# Designing an antibody Fv against a Myxococcota carrier domain

Target, a carrier domain-containing protein from Myxococcota: MDRTKLLVFFHAEASEIAERDLGHATEDTLIADLGLDSLSVLELVGSLERELALELPTEALDGVETIGQLFDVIEARAPHARAS

Starting antibody Fv, VH followed by VL: VH: DVQLQESGPSLVKPSQTLSLTCSVTGDSITSGYWSWIRKFPGNRLEYMGYVSYDGSTEYNPSLKSRISITRDTSKNQYYLDLNSVTTEDTATYYCANLRRGYWGQGTLVTVSA VL: DIVLTQSPATLSVTPGNSVSLSCRASQSIGYSVHWYQQKSHESPRLLIKYALLLESGIPSRFSGSGSGTDFTLSINSVETEDFGMYFCQQRAKGQYTFGGGTKLEIK

The predicted pose of the binder on its target:
Amino acid sequence: MDRTKLLVFFHAEASEIAERDLGHATEDTLIADLGLDSLSVLELVGSLERELALELPTEALDGVETIGQLFDVIEARAPHARAS
Amino acid sequence: DVQLQESGPSLVKPSQTLSLTCSVTGDSITSGYWSWIRKFPGNRLEYMGYVSYDGSTEYNPSLKSRISITRDTSKNQYYLDLNSVTTEDTATYYCANLRRGYWGQGTLVTVSA
Amino acid sequence: DIVLTQSPATLSVTPGNSVSLSCRASQSIGYSVHWYQQKSHESPRLLIKYALLLESGIPSRFSGSGSGTDFTLSINSVETEDFGMYFCQQRAKGQYTFGGGTKLEIK
């Protein structure tokens, strides 16, 4: 999944979990600014793991603040990360 | 494999409460959204409501006065109670996790005197 | 309340031809549209999520497009196994609703 589609998935899934329109978001958006509580964030991470067939353990997310940083971690952990 | 299985009565009398159980295996109901959907004669689907990973619920406003969705995480089951049924509630009832694409097989519930 | 209107109600097609099914929302819902197929005597099957994303195990002849209020499910070269009901569903704003469905039938 390219980063454009990954952003669509992330934002739409987060909005559905939050049950509200989260407004405009980009890769520079701070995840904390989405206003999700800790259980909602765990559910969102679980949804990403299922969609992408990869593991995102808590320690892999250390230091992740923006949506783009999360996507960097995802790309680094994808089975064919940087294959192209 | 994840499986969802509806169980409960197939015939309910008007004014009674329709009660169904969804038994979930292969996944935990403490993650995700666990829904009830029904299909009326004529192939119309109606979303009824869910219970979520934290136990919170959301209901279709048209059913809000009559519906309750609850769960038992120790049994990995969730439940539908629909009060004061009429013949208009005759439908095939599904439990589902819509985001993950899991559906039960469906159970036909007929409301008849 | 968000209403989803699917058109056409019935679509007749000869196998091998391609079709497009429409779902229109009464207000903007971003990408929060999901497509299901239901064949006779079966449970619904998720095909497309978030308007664009093909579900794992679904044939690549299925695709989704659109955002906002206008959404399309496309089936390239319809196969005989594709006949049945197709529903769109939205999950925006804390309420889930289904469209009325499109019946895909053999011409």

Residues are numbered sequentially along each chain. The structures and binding effects described here are all computed predictions; none has been measured.

Carrier domains of this family typically ferry chemical intermediates between enzymes. The starting Fv is modelled against a largely helical surface that mixes acidic residues with a few greasy ones. On the VL side, Tyr50 packs among target Phe9, Ala12, Glu13 and Glu16 and hydrogen-bonds to both glutamates. VL Leu53 covers target Lys5 and Phe9, VL Tyr31 rests on target Val8, and VL Ser32, His34 and Arg91 all engage target Glu16. VL Lys49 pairs with target Glu51.

On the VH side, Tyr53 packs against target Leu39 and Glu43 and hydrogen-bonds to target Ser40. VH Arg99 forms salt bridges with target Glu13 and Glu16, and VH Arg100 does so with target Glu43, while VH Asp27 pairs with target Arg50. One contact looks awkward: VH Glu58 sits beside target Glu19, like charge against like.

Each candidate below is built on the incumbent, the best design so far, and judged against it.

## 1. VH G32P + VH Y50W

In the starting design, the backbone of VH Gly32 hydrogen-bonds to target Glu43, and VH Tyr50 hydrogen-bonds to target Glu19. This candidate changes both residues.

Annotation for G32P + Y50W: predicted affinity-reducing. The incumbent stays.

Neither new side chain is placed reliably, so the new contacts are unknown. One plausible factor is that tryptophan lacks the hydroxyl of tyrosine and may not replace the bond to Glu19. The two changes cannot be separated.

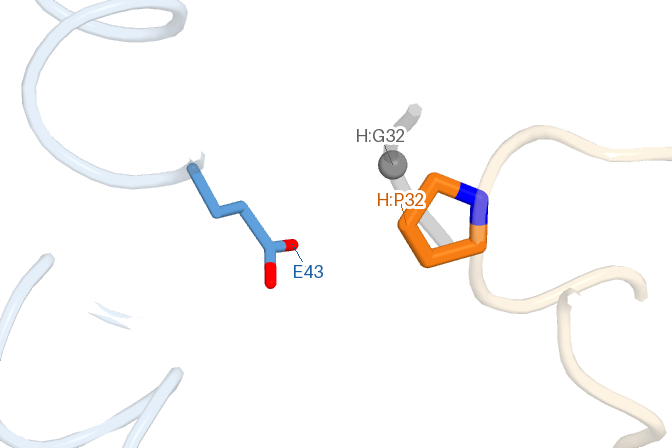
Close-up of VH G32P near target Glu43, with the old side chain gray, the new one orange and the target's residues blue. The close-ups each come from a single predicted structure, whose polar contacts are dashed; the text goes by what most predictions agree on, which may be fewer bonds.

## 2. VH Y53T + VL S32N

VH Tyr53 packs on target Leu39 and Glu43 and hydrogen-bonds to target Ser40. VL Ser32 hydrogen-bonds to target Glu16.

As a result of Y53T + S32N, much affinity toward the target is predicted to be lost, and the incumbent is kept.

The model settles on no dependable position for either replacement. Threonine is much smaller than tyrosine and has no ring, so it probably covers Leu39 less well; how much the asparagine contributes is unclear.

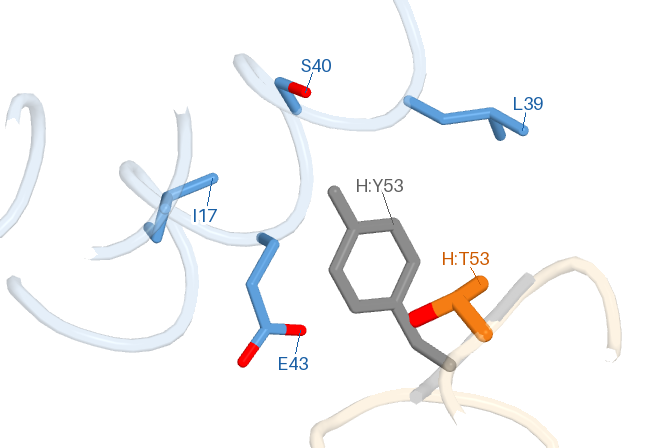
VH Y53T, laid onto the earlier design's pose, with target Ile17, Leu39, Ser40 and Glu43.

## 3. VH D54Y + VL L53K

VH Asp54 only grazes target Leu39. VL Leu53 does more, packing on target Lys5 and Phe9.

What D54Y + L53K does, basically, is reduce binding by a wide margin, according to the prediction. The incumbent is unchanged.

The new side chains have no trustworthy placement. A likely contributor is the lysine, which brings positive charge to a spot next to Lys5 where a greasy side chain had been. The tyrosine at VH 54 may also matter.

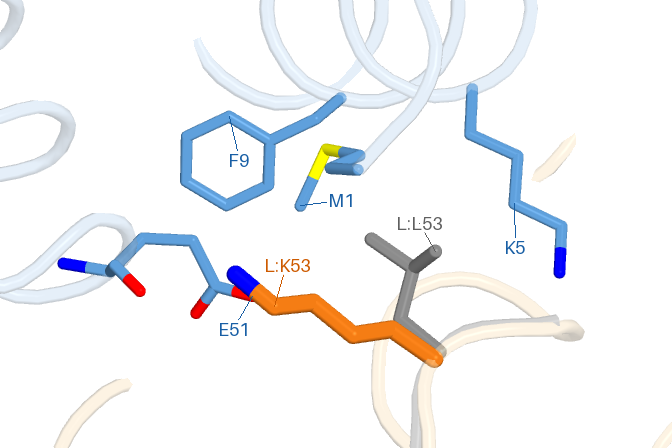
VL L53K, laid onto the earlier design's pose, with target Met1, Lys5, Phe9 and Glu51.

## 4. VL L53Y + VL K93N

The same leucine, VL Leu53, is changed again, this time to an aromatic residue. Its partner here, VL Lys93, makes only glancing contact with target Glu19.

Due to L53Y + K93N, the interaction is predicted to be undermined, and the incumbent holds.

Tyr53 hydrogen-bonds to the backbone of target Lys5 and packs on Lys5 and Val8, but the packing on Phe9 is gone. Asn93 touches Glu19 as lightly as the lysine did. Losing the greasy contact with Phe9 may outweigh the new hydrogen bond.

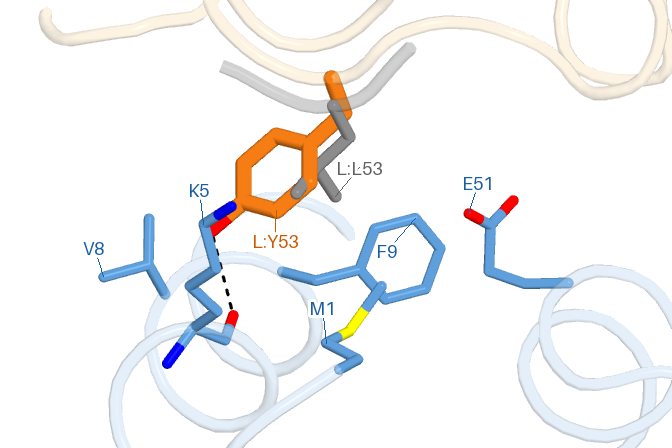
VL L53Y with target Met1, Lys5, Val8, Phe9 and Glu51.

## 5. VL S32T + VL Y50G

VL Ser32 hydrogen-bonds to target Glu16. VL Tyr50 is the busiest residue on its chain, packing on target Phe9, Ala12, Glu13 and Glu16 and hydrogen-bonding to both glutamates.

Summary line: S32T + Y50G and predicted binding to the target. Direction: steeply downward. The incumbent remains in place.

The model is unsure of both new residues. Glycine has no side chain with which to replace the tyrosine's packing or hydrogen bonds, which probably accounts for part of the loss. The threonine's share is unknown.

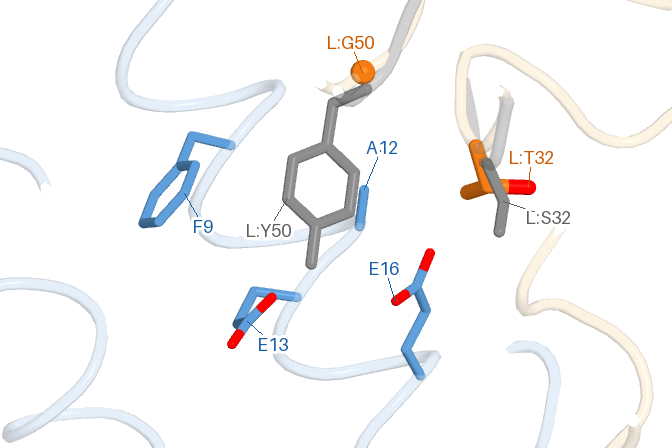
VL Y50G and S32T, laid onto the earlier design's pose, with target Phe9, Ala12, Glu13 and Glu16.

## 6. VH Y53M + VL K49W

VH Tyr53, with its packing on target Leu39 and Glu43 and its hydrogen bond to target Ser40, becomes methionine. VL Lys49, a framework residue in a salt bridge with target Glu51, becomes tryptophan.

Checked in silico, Y53M + K49W looks like a severe binder downgrade, so the incumbent is retained.

No reliable pose emerges for either side chain. Tryptophan carries no charge to pair with Glu51, and methionine cannot offer a hydroxyl to Ser40. Either loss could contribute.

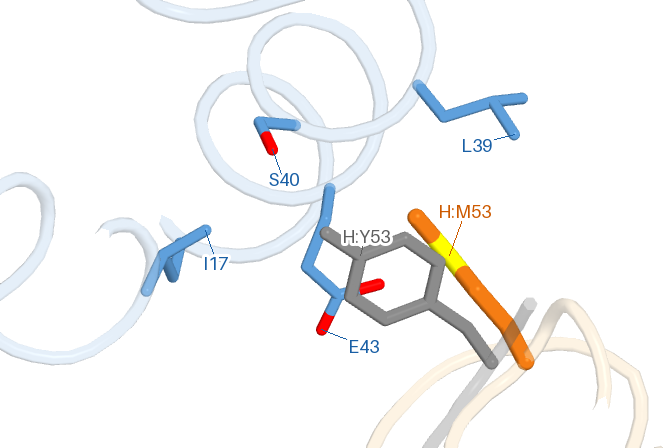
VH Y53M, laid onto the earlier design's pose, with target Ile17, Leu39, Ser40 and Glu43.

## 7. VH Y50G + VL Y31H

VH Tyr50 hydrogen-bonds to target Glu19, and VL Tyr31 packs on target Val8.

Annotation for Y50G + Y31H: affinity-reducing, as modelled. The incumbent does not change.

The replacements are again poorly defined. Glycine at VH 50 has no side chain to reach Glu19, a reasonable partial explanation. Whether histidine at VL 31 helps or hurts cannot be read from this pair.

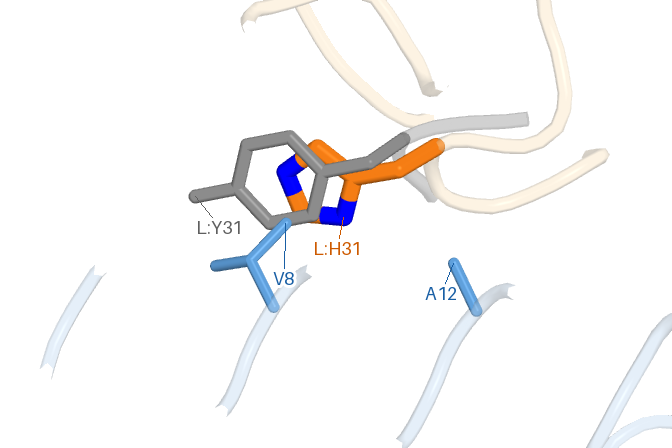
VL Y31H with target Val8 and Ala12.

## 8. VH D27L + VL Y50E

VH Asp27 forms a salt bridge with target Arg50. VL Tyr50 sits among target Phe9, Ala12, Glu13 and Glu16, bonded to both glutamates.

As a result of D27L + Y50E, affinity is predicted to be lost on a large scale. The incumbent stands.

Neither new side chain can be positioned with confidence. The VL change puts a negative charge beside two target glutamates, where repulsion is likely, while leucine at VH 27 cannot keep the charge pairing with Arg50.

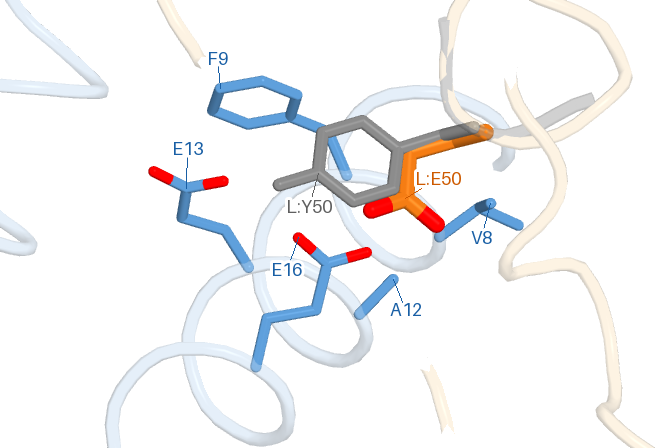
VL Y50E, laid onto the earlier design's pose, with target Val8, Phe9, Ala12, Glu13 and Glu16.

## 9. VH G32Y + VL S32D

Two residues that share a number on different chains change together. VH Gly32 makes a backbone hydrogen bond to target Glu43; VL Ser32 hydrogen-bonds to target Glu16.

What G32Y + S32D is predicted to do, basically, is reduce binding heavily. The incumbent is still the starting design.

The modelled positions of both residues are uncertain. Aspartate next to Glu16 probably adds repulsion, and a bulky tyrosine in place of glycine may also disturb its surroundings.

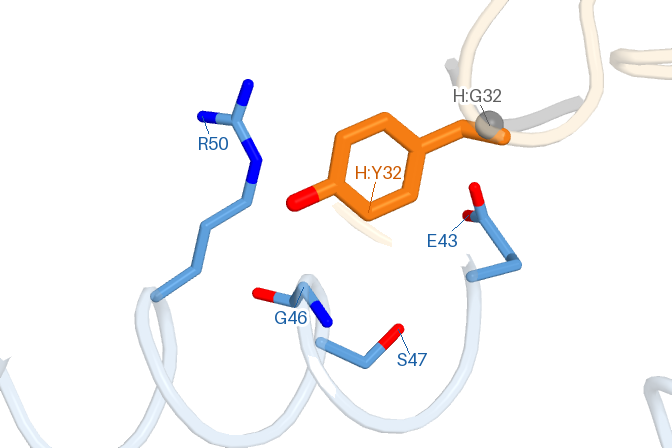
VH G32Y, laid onto the earlier design's pose, with target Glu43, Gly46, Ser47 and Arg50.

## 10. VH E58R + VL Y31H

VH Glu58 packs on target Glu19 in spite of the matching negative charges. VL Tyr31 packs on target Val8.

Due to E58R + Y31H, the interaction is predicted to be reinforced, and this candidate becomes the new incumbent.

Arg58 still packs on Glu19 but now forms a salt bridge with it, and His31 still rests on Val8, joined there by VL Leu52. There are costs: VH Asp27 loses its salt bridge with target Arg50, VH Tyr33 its packing on target Ile17, and VH Tyr53 its packing on target Glu43. Swapping repulsion for attraction at Glu19 is the likeliest reason for the gain, though the histidine's part is not isolated.

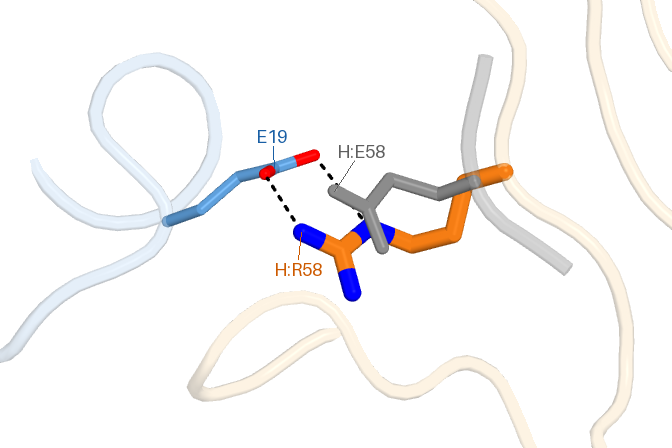
VH E58R with target Glu19.

## 11. VH G32H + VL E55D

VH Gly32 holds target Glu43 through its backbone. VL Glu55 lies close to target Glu51, another pairing of like charges.

Summary line: G32H + E55D and computed binding to the target. Direction: downward. The incumbent is unaffected.

His32 merely skims target Arg50, and the backbone bond to Glu43 disappears. Asp55 has no lasting contact. Elsewhere, VH Arg100 loses its salt bridge with Glu43 and VL Tyr50 its hydrogen bond to target Glu16. The lost polar contacts fit the decline, but which change causes them is not clear.

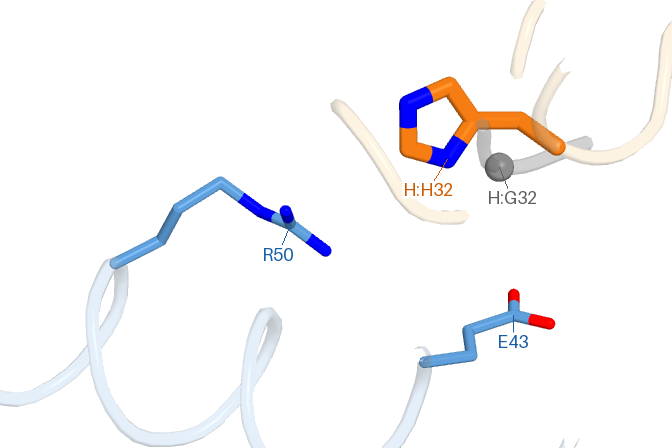
VH G32H with target Glu43 and Arg50.

## 12. VL H31F + VL G94A

In the incumbent, VL His31 packs on target Val8, and VL Gly94 just brushes target Glu19.

Checked in silico, H31F + G94A looks like a major binder downgrade. The incumbent is carried forward.

The contacts do not explain why. Phe31 still packs on Val8, and VH Arg99 even gains a salt bridge with target Glu43. The only listed loss is the faint touch at VL 94.

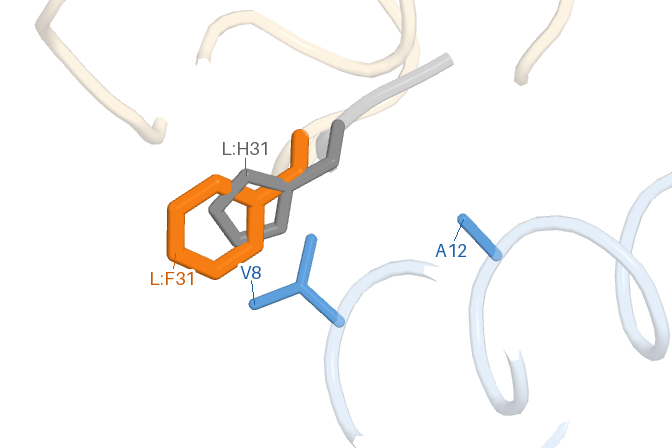
VL H31F with target Val8 and Ala12.

## 13. VL L52I + VL K93L

VL Leu52 packs on target Val8. VL Lys93 lies lightly against target Glu19 and Arg20.

Annotation for L52I + K93L: affinity-enhancing, by prediction. This candidate is the new incumbent.

Ile52 keeps the packing on Val8, and Leu93 now packs on Arg20. Removing a positive charge from beside that arginine may help, although the lysine also had Glu19 nearby. The contribution of each change remains open.

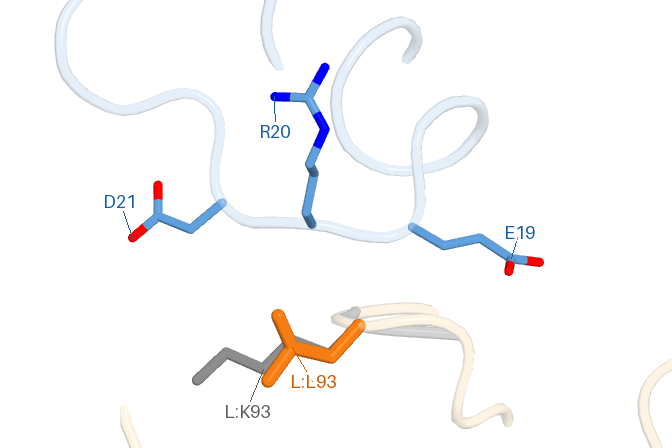
VL K93L with target Glu19, Arg20 and Asp21.

## 14. VH Y53Q + VL S32V

VH Tyr53 packs on target Leu39 and hydrogen-bonds to target Ser40. VL Ser32 both packs on and hydrogen-bonds to target Glu16.

As a result of Y53Q + S32V, a large share of affinity is predicted to be lost, and the incumbent is left as it was.

Neither replacement has a dependable pose. Valine's side chain cannot hydrogen-bond to Glu16, and glutamine lacks the aromatic ring that covered Leu39; both may contribute.

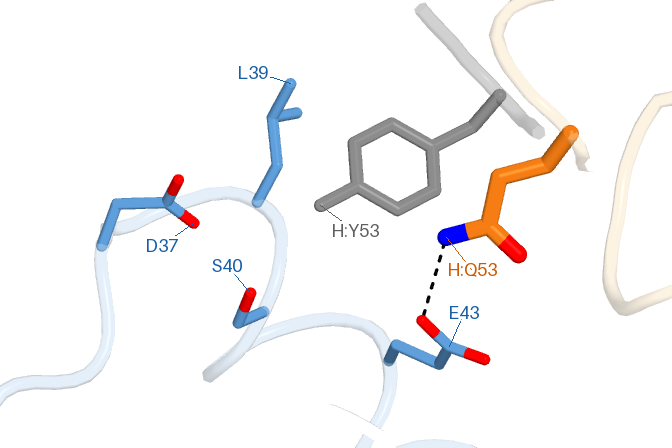
VH Y53Q with target Asp37, Leu39, Ser40 and Glu43.

## 15. VH Y53L + VH R100T

VH Tyr53 has the contacts just described. VH Arg100 forms a salt bridge with target Glu43 while packing on target Arg50, whose charge it shares.

What Y53L + R100T does, basically, is leave binding about as it was, the model suggests. The incumbent is not replaced.

Leu53 packs on Leu39 and Glu43 without the bond to Ser40, and Thr100 barely reaches Arg50. VH Tyr33 gains packing on Glu43, while VL Tyr50 loses its hydrogen bond to target Glu16. Relief of the arginine-arginine repulsion may offset the lost polar contacts.

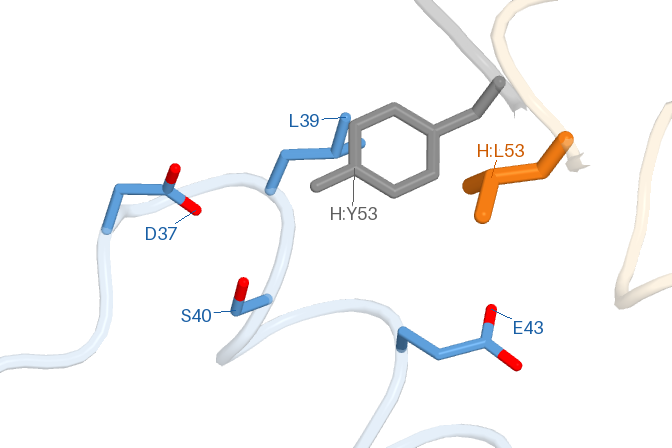
VH Y53L with target Asp37, Leu39, Ser40 and Glu43.

## 16. VH S52N + VH D54R

Neither VH Ser52 nor VH Asp54 has a stable contact with the target in the incumbent.

Due to S52N + D54R, the interaction is expected to be reinforced, and the candidate takes over as incumbent.

Arg54 forms a salt bridge with target Asp37, packs on target Leu39 and hydrogen-bonds to target Ser40. VH Tyr53 regains its packing on target Glu43. Asn52 still touches nothing consistently. The gain most likely reflects a positive side chain meeting Asp37, though an indirect effect of Asn52 is not excluded.

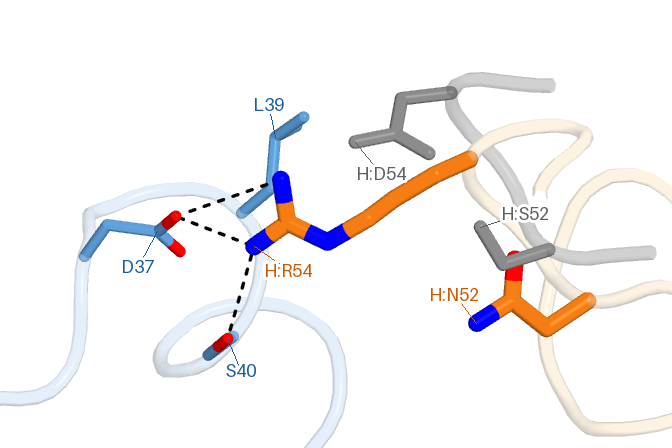
VH D54R and S52N with target Asp37, Leu39 and Ser40.

## 17. VH G101D + VL G30K

Both glycines, VH Gly101 and VL Gly30, lack steady contact with the target.

Summary line: G101D + G30K and predicted binding to the target. Direction: none. The incumbent stays.

Lys30 forms a salt bridge with target Asp21, while Asp101 remains without a firm contact. The contacts do not show why the added salt bridge brings no net gain.

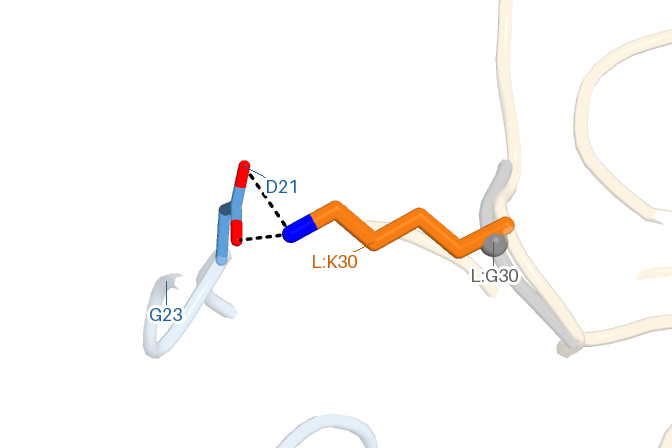
VL G30K with target Asp21 and Gly23.

## 18. VH G32P + VH Y50Q

VH Gly32 still makes its backbone hydrogen bond to target Glu43, and VH Tyr50 still hydrogen-bonds to target Glu19.

Checked in silico, G32P + Y50Q looks like a binder downgrade, and the incumbent survives.

Pro32 packs on Glu43 but loses the backbone bond, and Gln50 has no stable contact. VH Tyr53 loses its packing on Glu43, and both it and VH Arg54 lose their hydrogen bonds to target Ser40. New packing by VH Tyr33 on Glu43 and VL Ser32 on Glu16 apparently does not compensate for these polar losses.

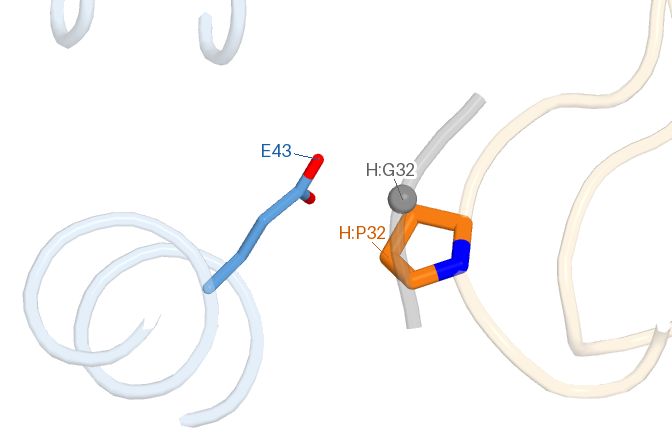
VH G32P with target Glu43.

## The resulting design

The overall best is the candidate from trial 16. It carries VH S52N, D54R and E58R with VL Y31H, L52I and K93L, and is predicted to bind far more strongly than the starting Fv.

Final antibody Fv, VH followed by VL: VH: DVQLQESGPSLVKPSQTLSLTCSVTGDSITSGYWSWIRKFPGNRLEYMGYVNYRGSTRYNPSLKSRISITRDTSKNQYYLDLNSVTTEDTATYYCANLRRGYWGQGTLVTVSA VL: DIVLTQSPATLSVTPGNSVSLSCRASQSIGHSVHWYQQKSHESPRLLIKYAILLESGIPSRFSGSGSGTDFTLSINSVETEDFGMYFCQQRALGQYTFGGGTKLEIK

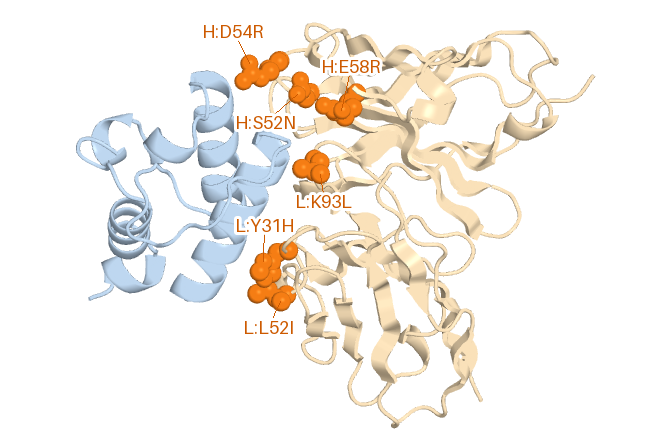
The whole final complex, with the target pale blue, the binder pale orange and the side chains that differ from the start shown as orange spheres.

## What this target wants from a binder

The predictions favor positive side chains opposite the target's acidic residues. Arginine at VH 58 meets Glu19, arginine at VH 54 meets Asp37, and lysine at VL 49 meets Glu51. VH Arg99 and VL Arg91 pair with Glu16 but are never varied. Charge pairing is no guarantee, since the lysine at VL 30 reaches Asp21 without a predicted benefit.

Tyrosine suits two positions especially. At VL 50 it combines packing with hydrogen bonds to Glu13 and Glu16, and both glycine and glutamate appear in heavily losing pairs. At VH 53 it covers Leu39 and bonds to Ser40; threonine, methionine and glutamine all accompany large losses, while leucine is tolerated alongside R100T. VH Tyr50 also looks worth keeping for its bond to Glu19, as tryptophan, glycine and glutamine all appear in losing pairs.

Small residues matter too. Every replacement of VH Gly32 or VL Ser32 coincides with a predicted loss, though always with a second change present. VL 53 favors leucine against Lys5 and Phe9 over lysine or tyrosine. Near Val8, isoleucine at VL 52 and histidine at VL 31 belong to the best design, but the histidine also appears in a losing pair, so its own value is unsettled. Leucine at VL 93, against Arg20, is likewise part of a gain that is not isolated.

What to avoid, on these predictions, is negative charge facing the glutamates, positive charge beside Lys5, and the loss of side chains that both pack and hydrogen-bond. Since every candidate carries two changes, testing them singly would be the natural way to firm up these lessons.